The binder covers a long helical surface of a bacterial OmpH family outer membrane protein, where nonpolar side chains lie among acidic, basic and amide groups. It is a 64-residue minibinder that lays its first helix and the following loop along this surface.

Target sequence: MKNVIFITLMILLGFQAEAQTKIGHINSQVLLDTLQSRKDAMAKLKQFEAEGVQELQEMNKAFEAAYLRYQQNEKDWSPVIQKMEQEKLMKKQQGLETRQVELEQQMQIYGQELNKPILDLVQSAVNNVAKVKKVSYVLDETVTLYFAGGIDLTQEVMTELLKLEAALLAE

Starting binder: MSIRKIVLIHQAKNAEVKMERVRKFYDIFKYFGFGLTDEDTEEFKEKQKDLKKKYDKAIKLLKS

A model of the two together, with the target as the first chain:
């Protein structure tokens, strides 16, 4: 009787271990903060924004200069010339509006283009580590309300991520 | 259209588009998971508040 109870308990313990789903978790912010390719993408997007701001500032200065010229000469101009100069100011404002919309659309597209290969690289690193560790799910800690268990894979994924990044940059 | 109206439209449109540009940059920065600080978020809020004030002033003058 004693030996049967012990054998039954050992079988139950083994059965439970085989049925368990392994869950890992990572801190995606830590991974992304160390990735040079992400830092480079951030710098490129910031440079694109800065160049756009500079272009719009120059266009705004042209509007302000034309308005100042209008103020200084209005009383000396005929009504026909006044109207013509008002139309030039309106066209400058329309050009500002059009260019601002274009730059915003270009920034959105450029940001998506810069971000996609980074996300693909992270996904590849997570997949590689999850396969080796035999983990079925990997949760992102930054969007998880609670975790008290599971396997912290952040360091393993970081090592693999940096390896994949180094291989990509050597090409 | 009068010159006063042209200038007020310029001011209102500049404020409106700048508000949208600041919002879109904030959204793109957040989308990349760049880790927005409380200081970054407060800066965005202050910029939006200032631009809203300029927009409302220009619109009020256009209606007067």
């Amino acid at each position: 009787m004693k030996n049967v109870i012990f054998i039954t308990l050992m079988i139950l313990l083994g059965f439970q271990a085989e049925a368990q789903t392994k869950i890992g978790h990572i801190n995606s912010q830590v991974l992304l903060d160390t990735l040079q390719s992400r830092k480079d993408a951030m710098a490129k997007l910031k440079q694109f924004e800065a160049e756009g701001v500079q272009e719009l500032q120059e266009m705004n200065k042209a509007f302000e200069a034309a308005y100042l010229r209008y103020q200084q000469n209005e009383k000396d101009w005929s009504p026909v010339i006044q109207k013509m100069e008002q139309e030039k100011l309106m066209k400058k404002q329309q050009g500002l509006e059009t260019r601002q919309v274009e730059l915003e659309q270009q920034m959105q597209i450029y940001g998506q283009e810069l971000n996609k290969p980074i996300l693909d690289l992270v996904q590849s690193a997570v997949n590689n580590v999850a396969k080796v560790k035999k983990v079925s799910y990997v949760l992102d800690e930054t969007v998880t309300l609670y975790f008290a268990g599971g396997i912290d894979l952040t360091q393993e994924v970081m090592t693999e991520l940096l390896k994949l990044e180094a291989a990509l940059l050597a090409e | 259209m009068s010159i006063r109206k042209i200038v007020l439209i310029h001011q209102a449109k500049n404020a409106e588009v700048k508000m949208e540009r600041v919002r879109k940059f904030y959204d793109i920065f957040k989308y990349f998971g760049f880790g927005l600080t409380d200081e970054d978020t407060e800066e965005f809020k202050e910029k939006q508040k200032d631009l809203k004030k300029k927009y409302d002033k220009a619109i009020k003058l256009l209606k007067s």

All structures and binding outcomes here are computed, not measured. Each candidate is compared with the baseline, the best design so far. Residues belong to the binder unless identified as the target's.

If we introduce F34V, should we expect the binder to improve?

Result: No, expect no meaningful change. In the loop, F34 rests against target R38 and M42. The smaller valine reaches only the arginine, which F32 now also touches, perhaps compensating.

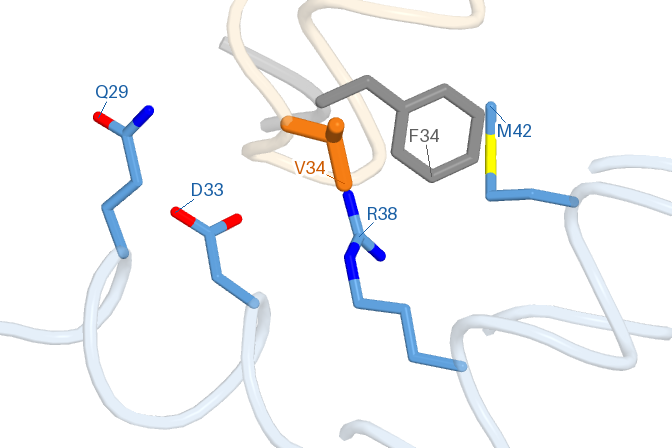
F34V near target Q29, D33, R38 and M42, with the old side chain gray, the new one orange and target residues blue. Only one of the repeated predictions is pictured each time, with dashes for its possible hydrogen bonds; the text follows the consensus of the predictions, so the two can differ.

Does the G33D variant outperform the baseline at binding?

Result: No, they are predicted to perform alike. Aspartate keeps this loop position's backbone hydrogen bond to target R38 and adds a salt bridge to it. The pose shifts, with no net benefit.

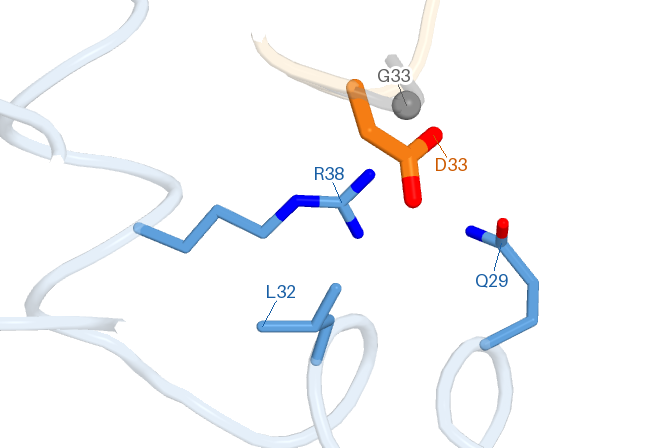
G33D beside target Q29, L32 and R38.

Is M1W+H10F+F32T deleterious to binding of the target?

Result: Yes, it is predicted to be deleterious. In the baseline, M1 touches target M90, H10 hydrogen-bonds to target N60 and Q93, and F32 lies against target L45, G111 and N115. The candidate cannot be placed reliably, so contacts cannot show which mutation is responsible.

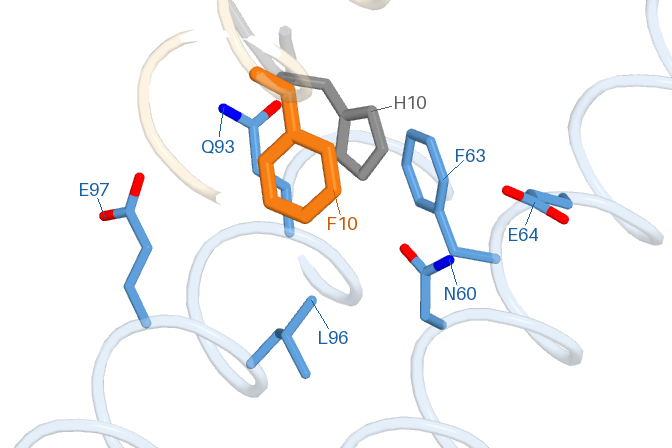
H10F among target N60, F63, E64 and Q93.

How would binding shift if the binder took on V7H?

Result: It is predicted to strengthen greatly, and V7H joins the baseline. Valine in the first helix touches only target Y67. Histidine keeps that contact while packing against target E64 and hydrogen-bonding to it. A ring that can donate a hydrogen bond seems well suited to this aromatic and acidic patch.

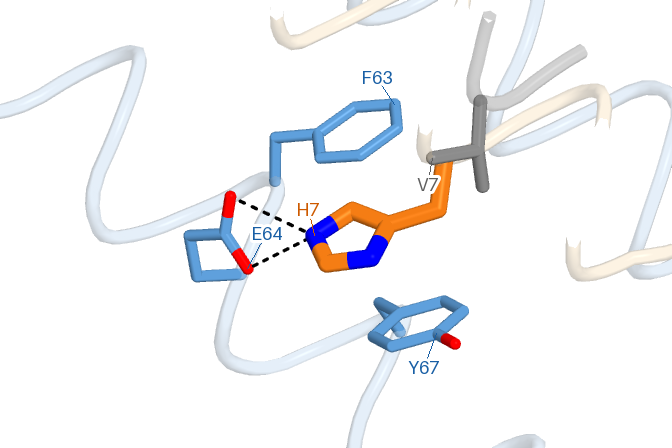
V7H beside target F63, E64 and Y67.

If we add G33D to this baseline, should we expect improvement?

Result: No, expect much the same binding. The salt bridge to target R38 forms again, but F34 loses contact with that arginine and F25 with target L45, possibly offsetting it.

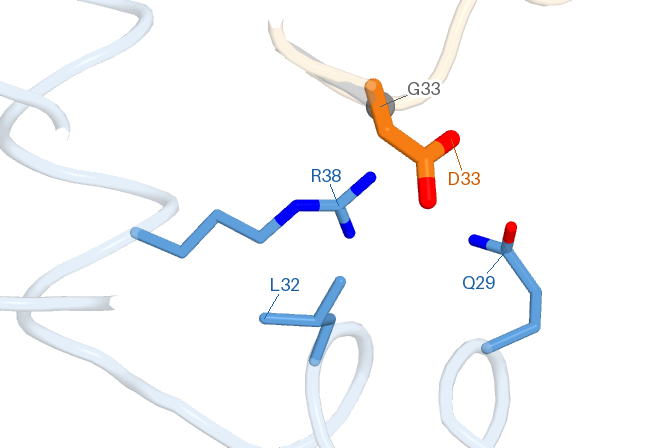
G33D with target Q29, L32 and R38.

Does I3V+F25I+F34I outperform the baseline?

Result: No, it is predicted to underperform. V3 still meets target Y67 and Y70, but I25 gives up target L45, K46 and M107, and I34 leaves the patch around target M42 for target L32. Lost aromatic packing is a plausible cause, though no mutation is isolated.

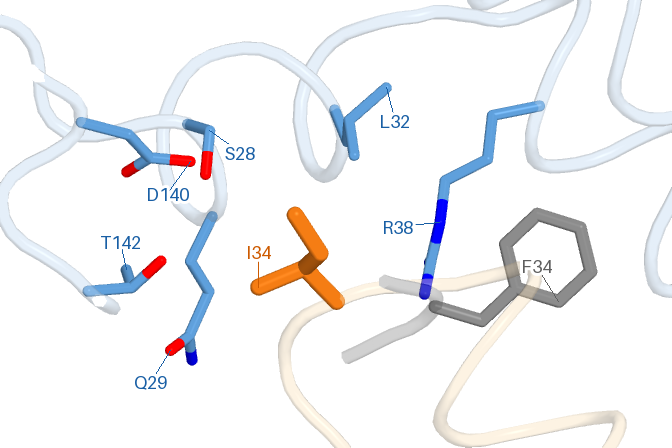
F34I near target L32 and R38, with the old binder laid onto the new pose.

Is K13Y deleterious to binding?

Result: Yes, the predicted loss is large. On the first helix, K13 lies against target Q93 and E97, forming a salt bridge with the latter. Tyrosine keeps the packing but lacks the charge, suggesting that this acidic spot prefers a flexible, positive side chain to a bulky ring.

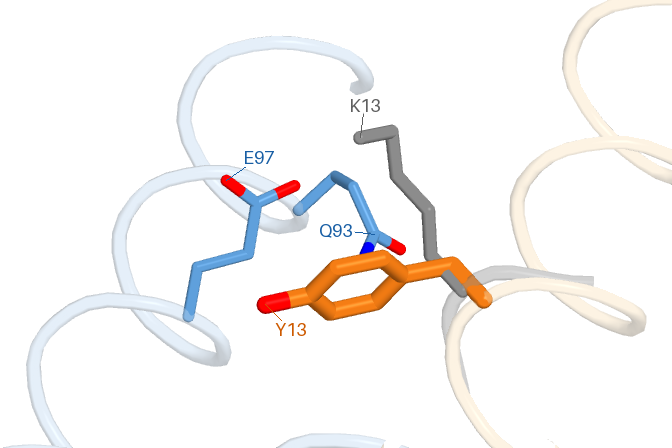
K13Y beside target Q93 and E97.

How would binding shift with I3D+I28V+F32N?

Result: It is expected to weaken. D3 brings a negative charge close to target E74, V28 trades target M107 for other neighbors, and N32 loses the phenylalanine's contacts with target G111 and Q112. Repulsion and lost packing may both contribute.

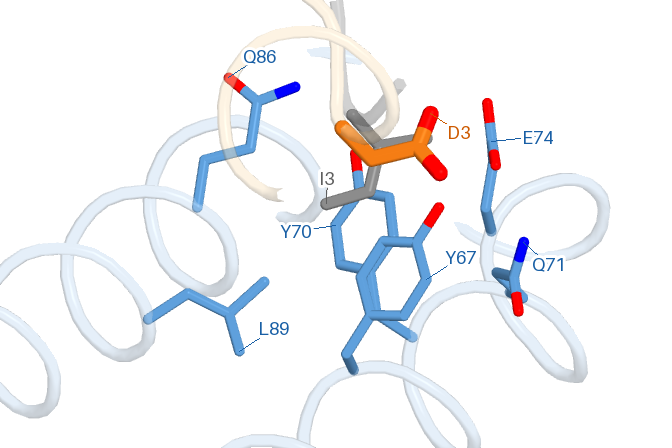
I3D near target Y67, Y70 and E74.

If we introduce K13R+I28E+F34L, should we expect the binder to improve?

Result: No, expect a decline. R13 preserves the salt bridge to target E97 but not the lysine's packing. E28 loses target M107, and L34 moves from the patch around target M42 to target L32 and L119. Any of these changes could carry the cost.

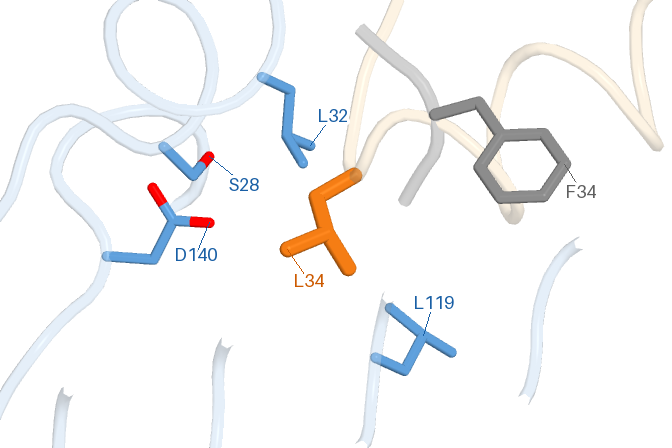
F34L near target L32 and L119, with the old binder laid onto the new pose.

Does the H10I variant outperform the baseline?

Result: No, it is modelled to bind less well. Isoleucine still sits against target F63 and Q93 but cannot make the histidine's hydrogen bonds to target N60 and Q93. Nearby K13 also loses its salt bridge. Nonpolar bulk alone appears insufficient between these amides.

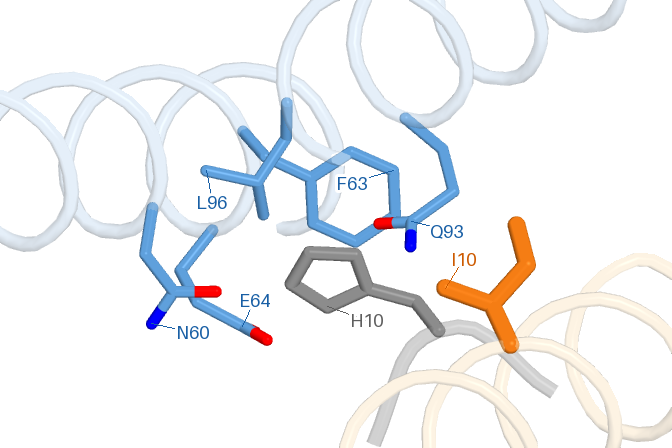
H10I among target N60, F63 and Q93.

Is F25Y deleterious to binding?

Result: No, it is predicted to be neutral. Tyrosine stays against target E49 and M107, though it loses target L45 and K46. This helix position appears to accept either ring.

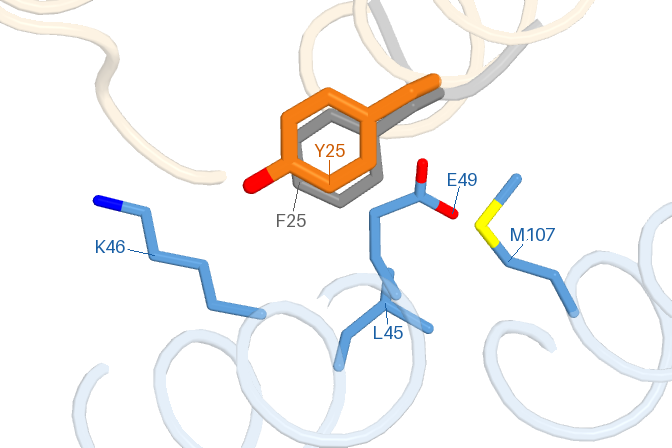
F25Y with target L45, K46, E49 and M107.

How would binding shift if the binder took on I3N?

Result: It is predicted to weaken. Near the start of the helix, asparagine keeps the isoleucine's contacts with target Y67 and Y70 and adds hydrogen bonds to target Y67 and E74. The contacts do not explain the decline, although the tyrosine rings may prefer a nonpolar partner.

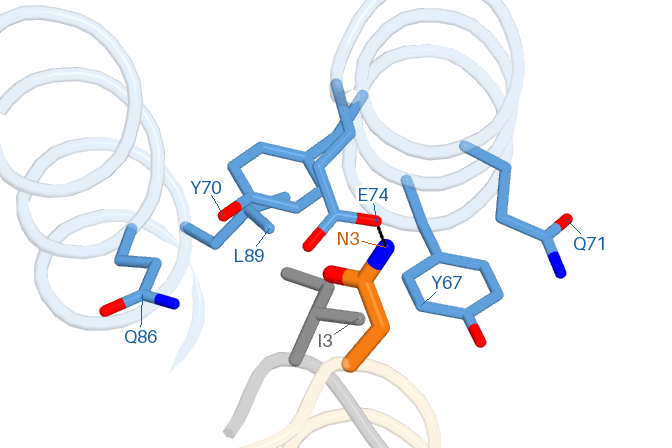
I3N near target Y67, Y70 and E74.

If we introduce H7E, should we expect improvement?

Result: No, expect a steep decline. Glutamate still touches target Y67 but loses the hydrogen bond and packing with target E64. It probably suits the site poorly because it replaces a donor with a negative charge beside an acid.

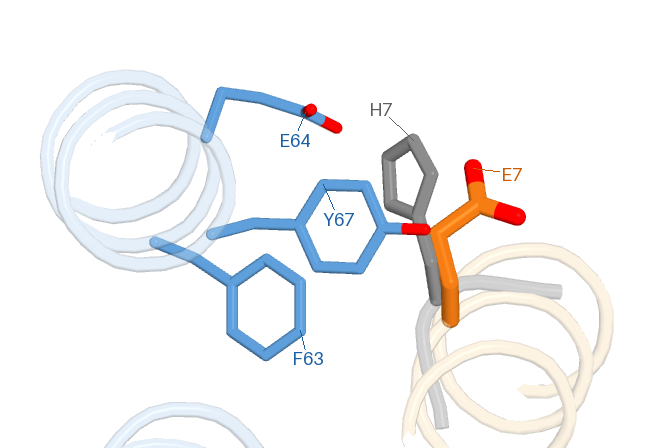
H7E beside target F63, E64 and Y67.

Does K24R+F29L+F32V outperform the baseline?

Result: No, their predicted binding is similar. R24 maintains the salt bridge to target E104. L29 loses target M42 and K46 and only grazes target L45, while V32 loses target G111 and Q112 but gains a backbone hydrogen bond to target N115. The K13 salt bridge also disappears, so losing that bridge may not fully explain the K13Y result.

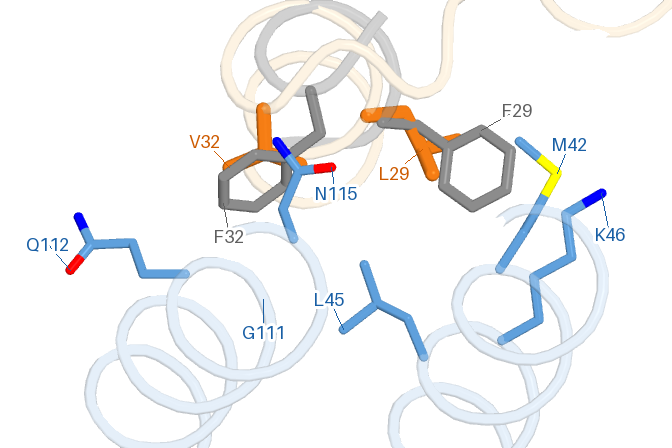
F32V and F29L with target M42, L45, K46, G111, Q112 and N115.

Is R21F deleterious to binding?

Result: No, it is predicted to be highly advantageous, and R21F joins the baseline. Arginine at this helix position forms a salt bridge with target E49 and touches target G52, L56 and L103. Phenylalanine gives up the bridge, keeps those neighbors and also reaches target V53, E104 and M107. Filling this largely nonpolar patch seems worth more than pairing charges.

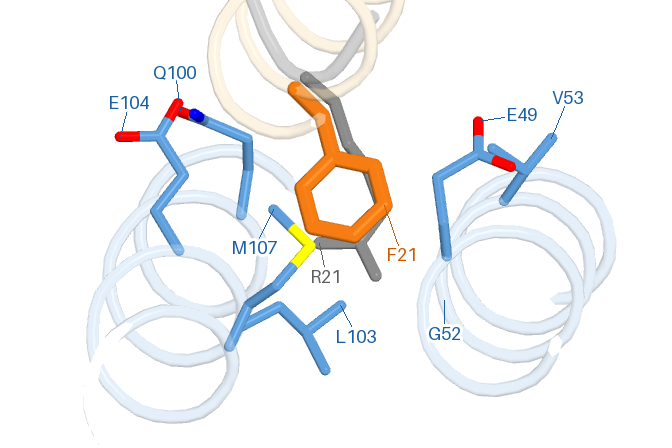
R21F among target E49, G52, V53, L103, E104 and M107.

How would binding shift with I6Q?

Result: It is not expected to shift. Isoleucine rests against target Q86, whereas glutamine only brushes target Q86, L89 and M90. Packing at this early helix position appears to contribute little.

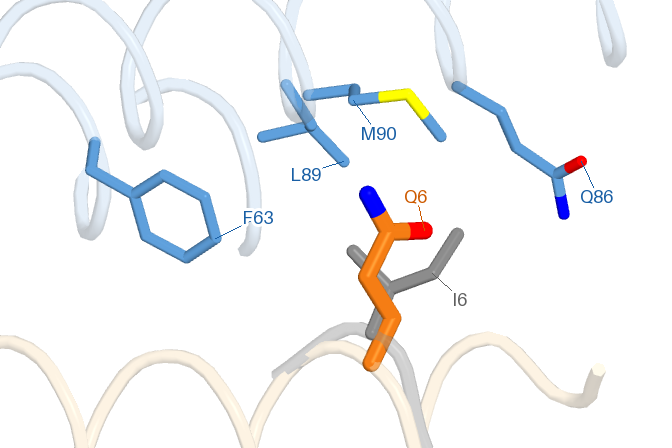
I6Q near target F63, Q86, L89 and M90.

If we introduce K18F, should we expect the binder to improve?

Result: No, expect no meaningful change. In mid-helix, phenylalanine keeps the lysine's contacts with target L56 and Q57 and adds target V53. Elsewhere, K47 loses a salt bridge to target E49, which may cancel the added packing.

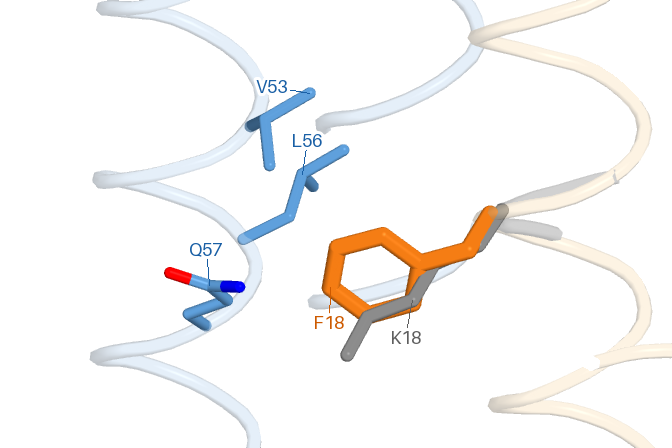
K18F beside target V53, L56 and Q57.

Does G33D outperform the baseline now that it carries F21?

Result: No, they are predicted to perform alike. Aspartate again pairs with target R38, while F34 exchanges that arginine for target N115, apparently an even trade.

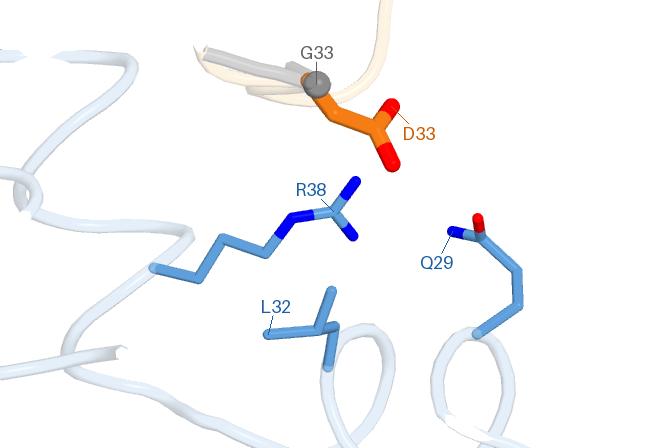
G33D near target Q29, L32 and R38.

Is K18F+V22Y+G33D deleterious to binding?

Result: No, it is predicted to be advantageous, and all three mutations join the baseline. V22 scarcely reaches target E49 and V53, whereas tyrosine packs against them. F18 also meets target V53, and D33 pairs with target R38. K18F and G33D are each neutral alone, which points to V22Y, but it may depend on its partners, especially the ring one helical turn away.

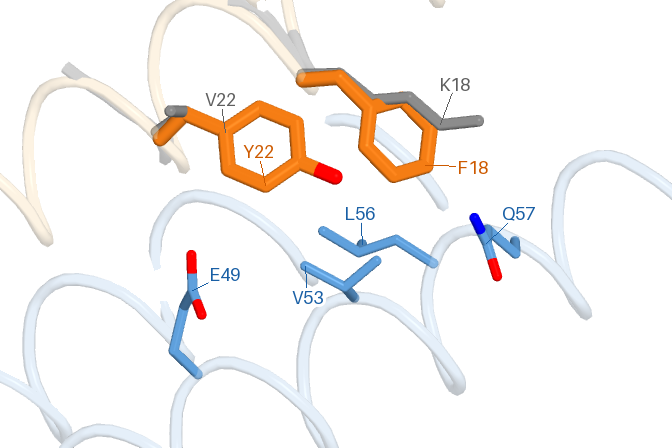
K18F and V22Y with target E49, V53, L56 and Q57.

The best design overall is V7H+K18F+R21F+V22Y+G33D. It is predicted to bind far better than the start, with a confidently modelled interface.

Final binder: MSIRKIHLIHQAKNAEVFMEFYRKFYDIFKYFDFGLTDEDTEEFKEKQKDLKKKYDKAIKLLKS

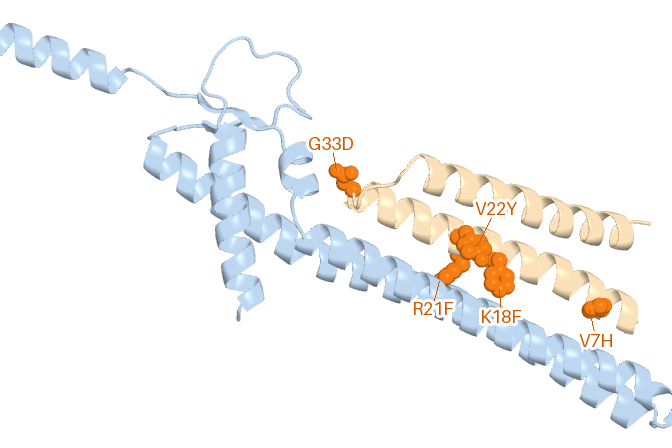
The final complex, with the target pale blue, the binder pale orange and side chains that differ from the start as orange spheres.

The predictions favor a binder whose first helix matches the target's changing chemistry along its length. The clearest preferences are histidine at position 7, hydrogen-bonding to target E64, and phenylalanine at 21, filling the patch around target L56, L103 and M107. They also favor nonpolar isoleucine at 3 against the target's tyrosines, hydrogen-bonding histidine at 10 near target N60, and lysine at 13 beside target E97. Aromatic rings at 18 and 22 around target V53 are favored in combination with aspartate at 33.

Positions 25, 28, 29, 32 and 34 extend the nonpolar contact. They tolerate some substitutions, but several combinations that shrink these side chains or make them polar fare worse. The predictions argue against an acid at 7, an aliphatic replacement at 10, tyrosine at 13 and a small polar residue at 3, and against assuming that an extra salt bridge or hydrogen bond will help by itself.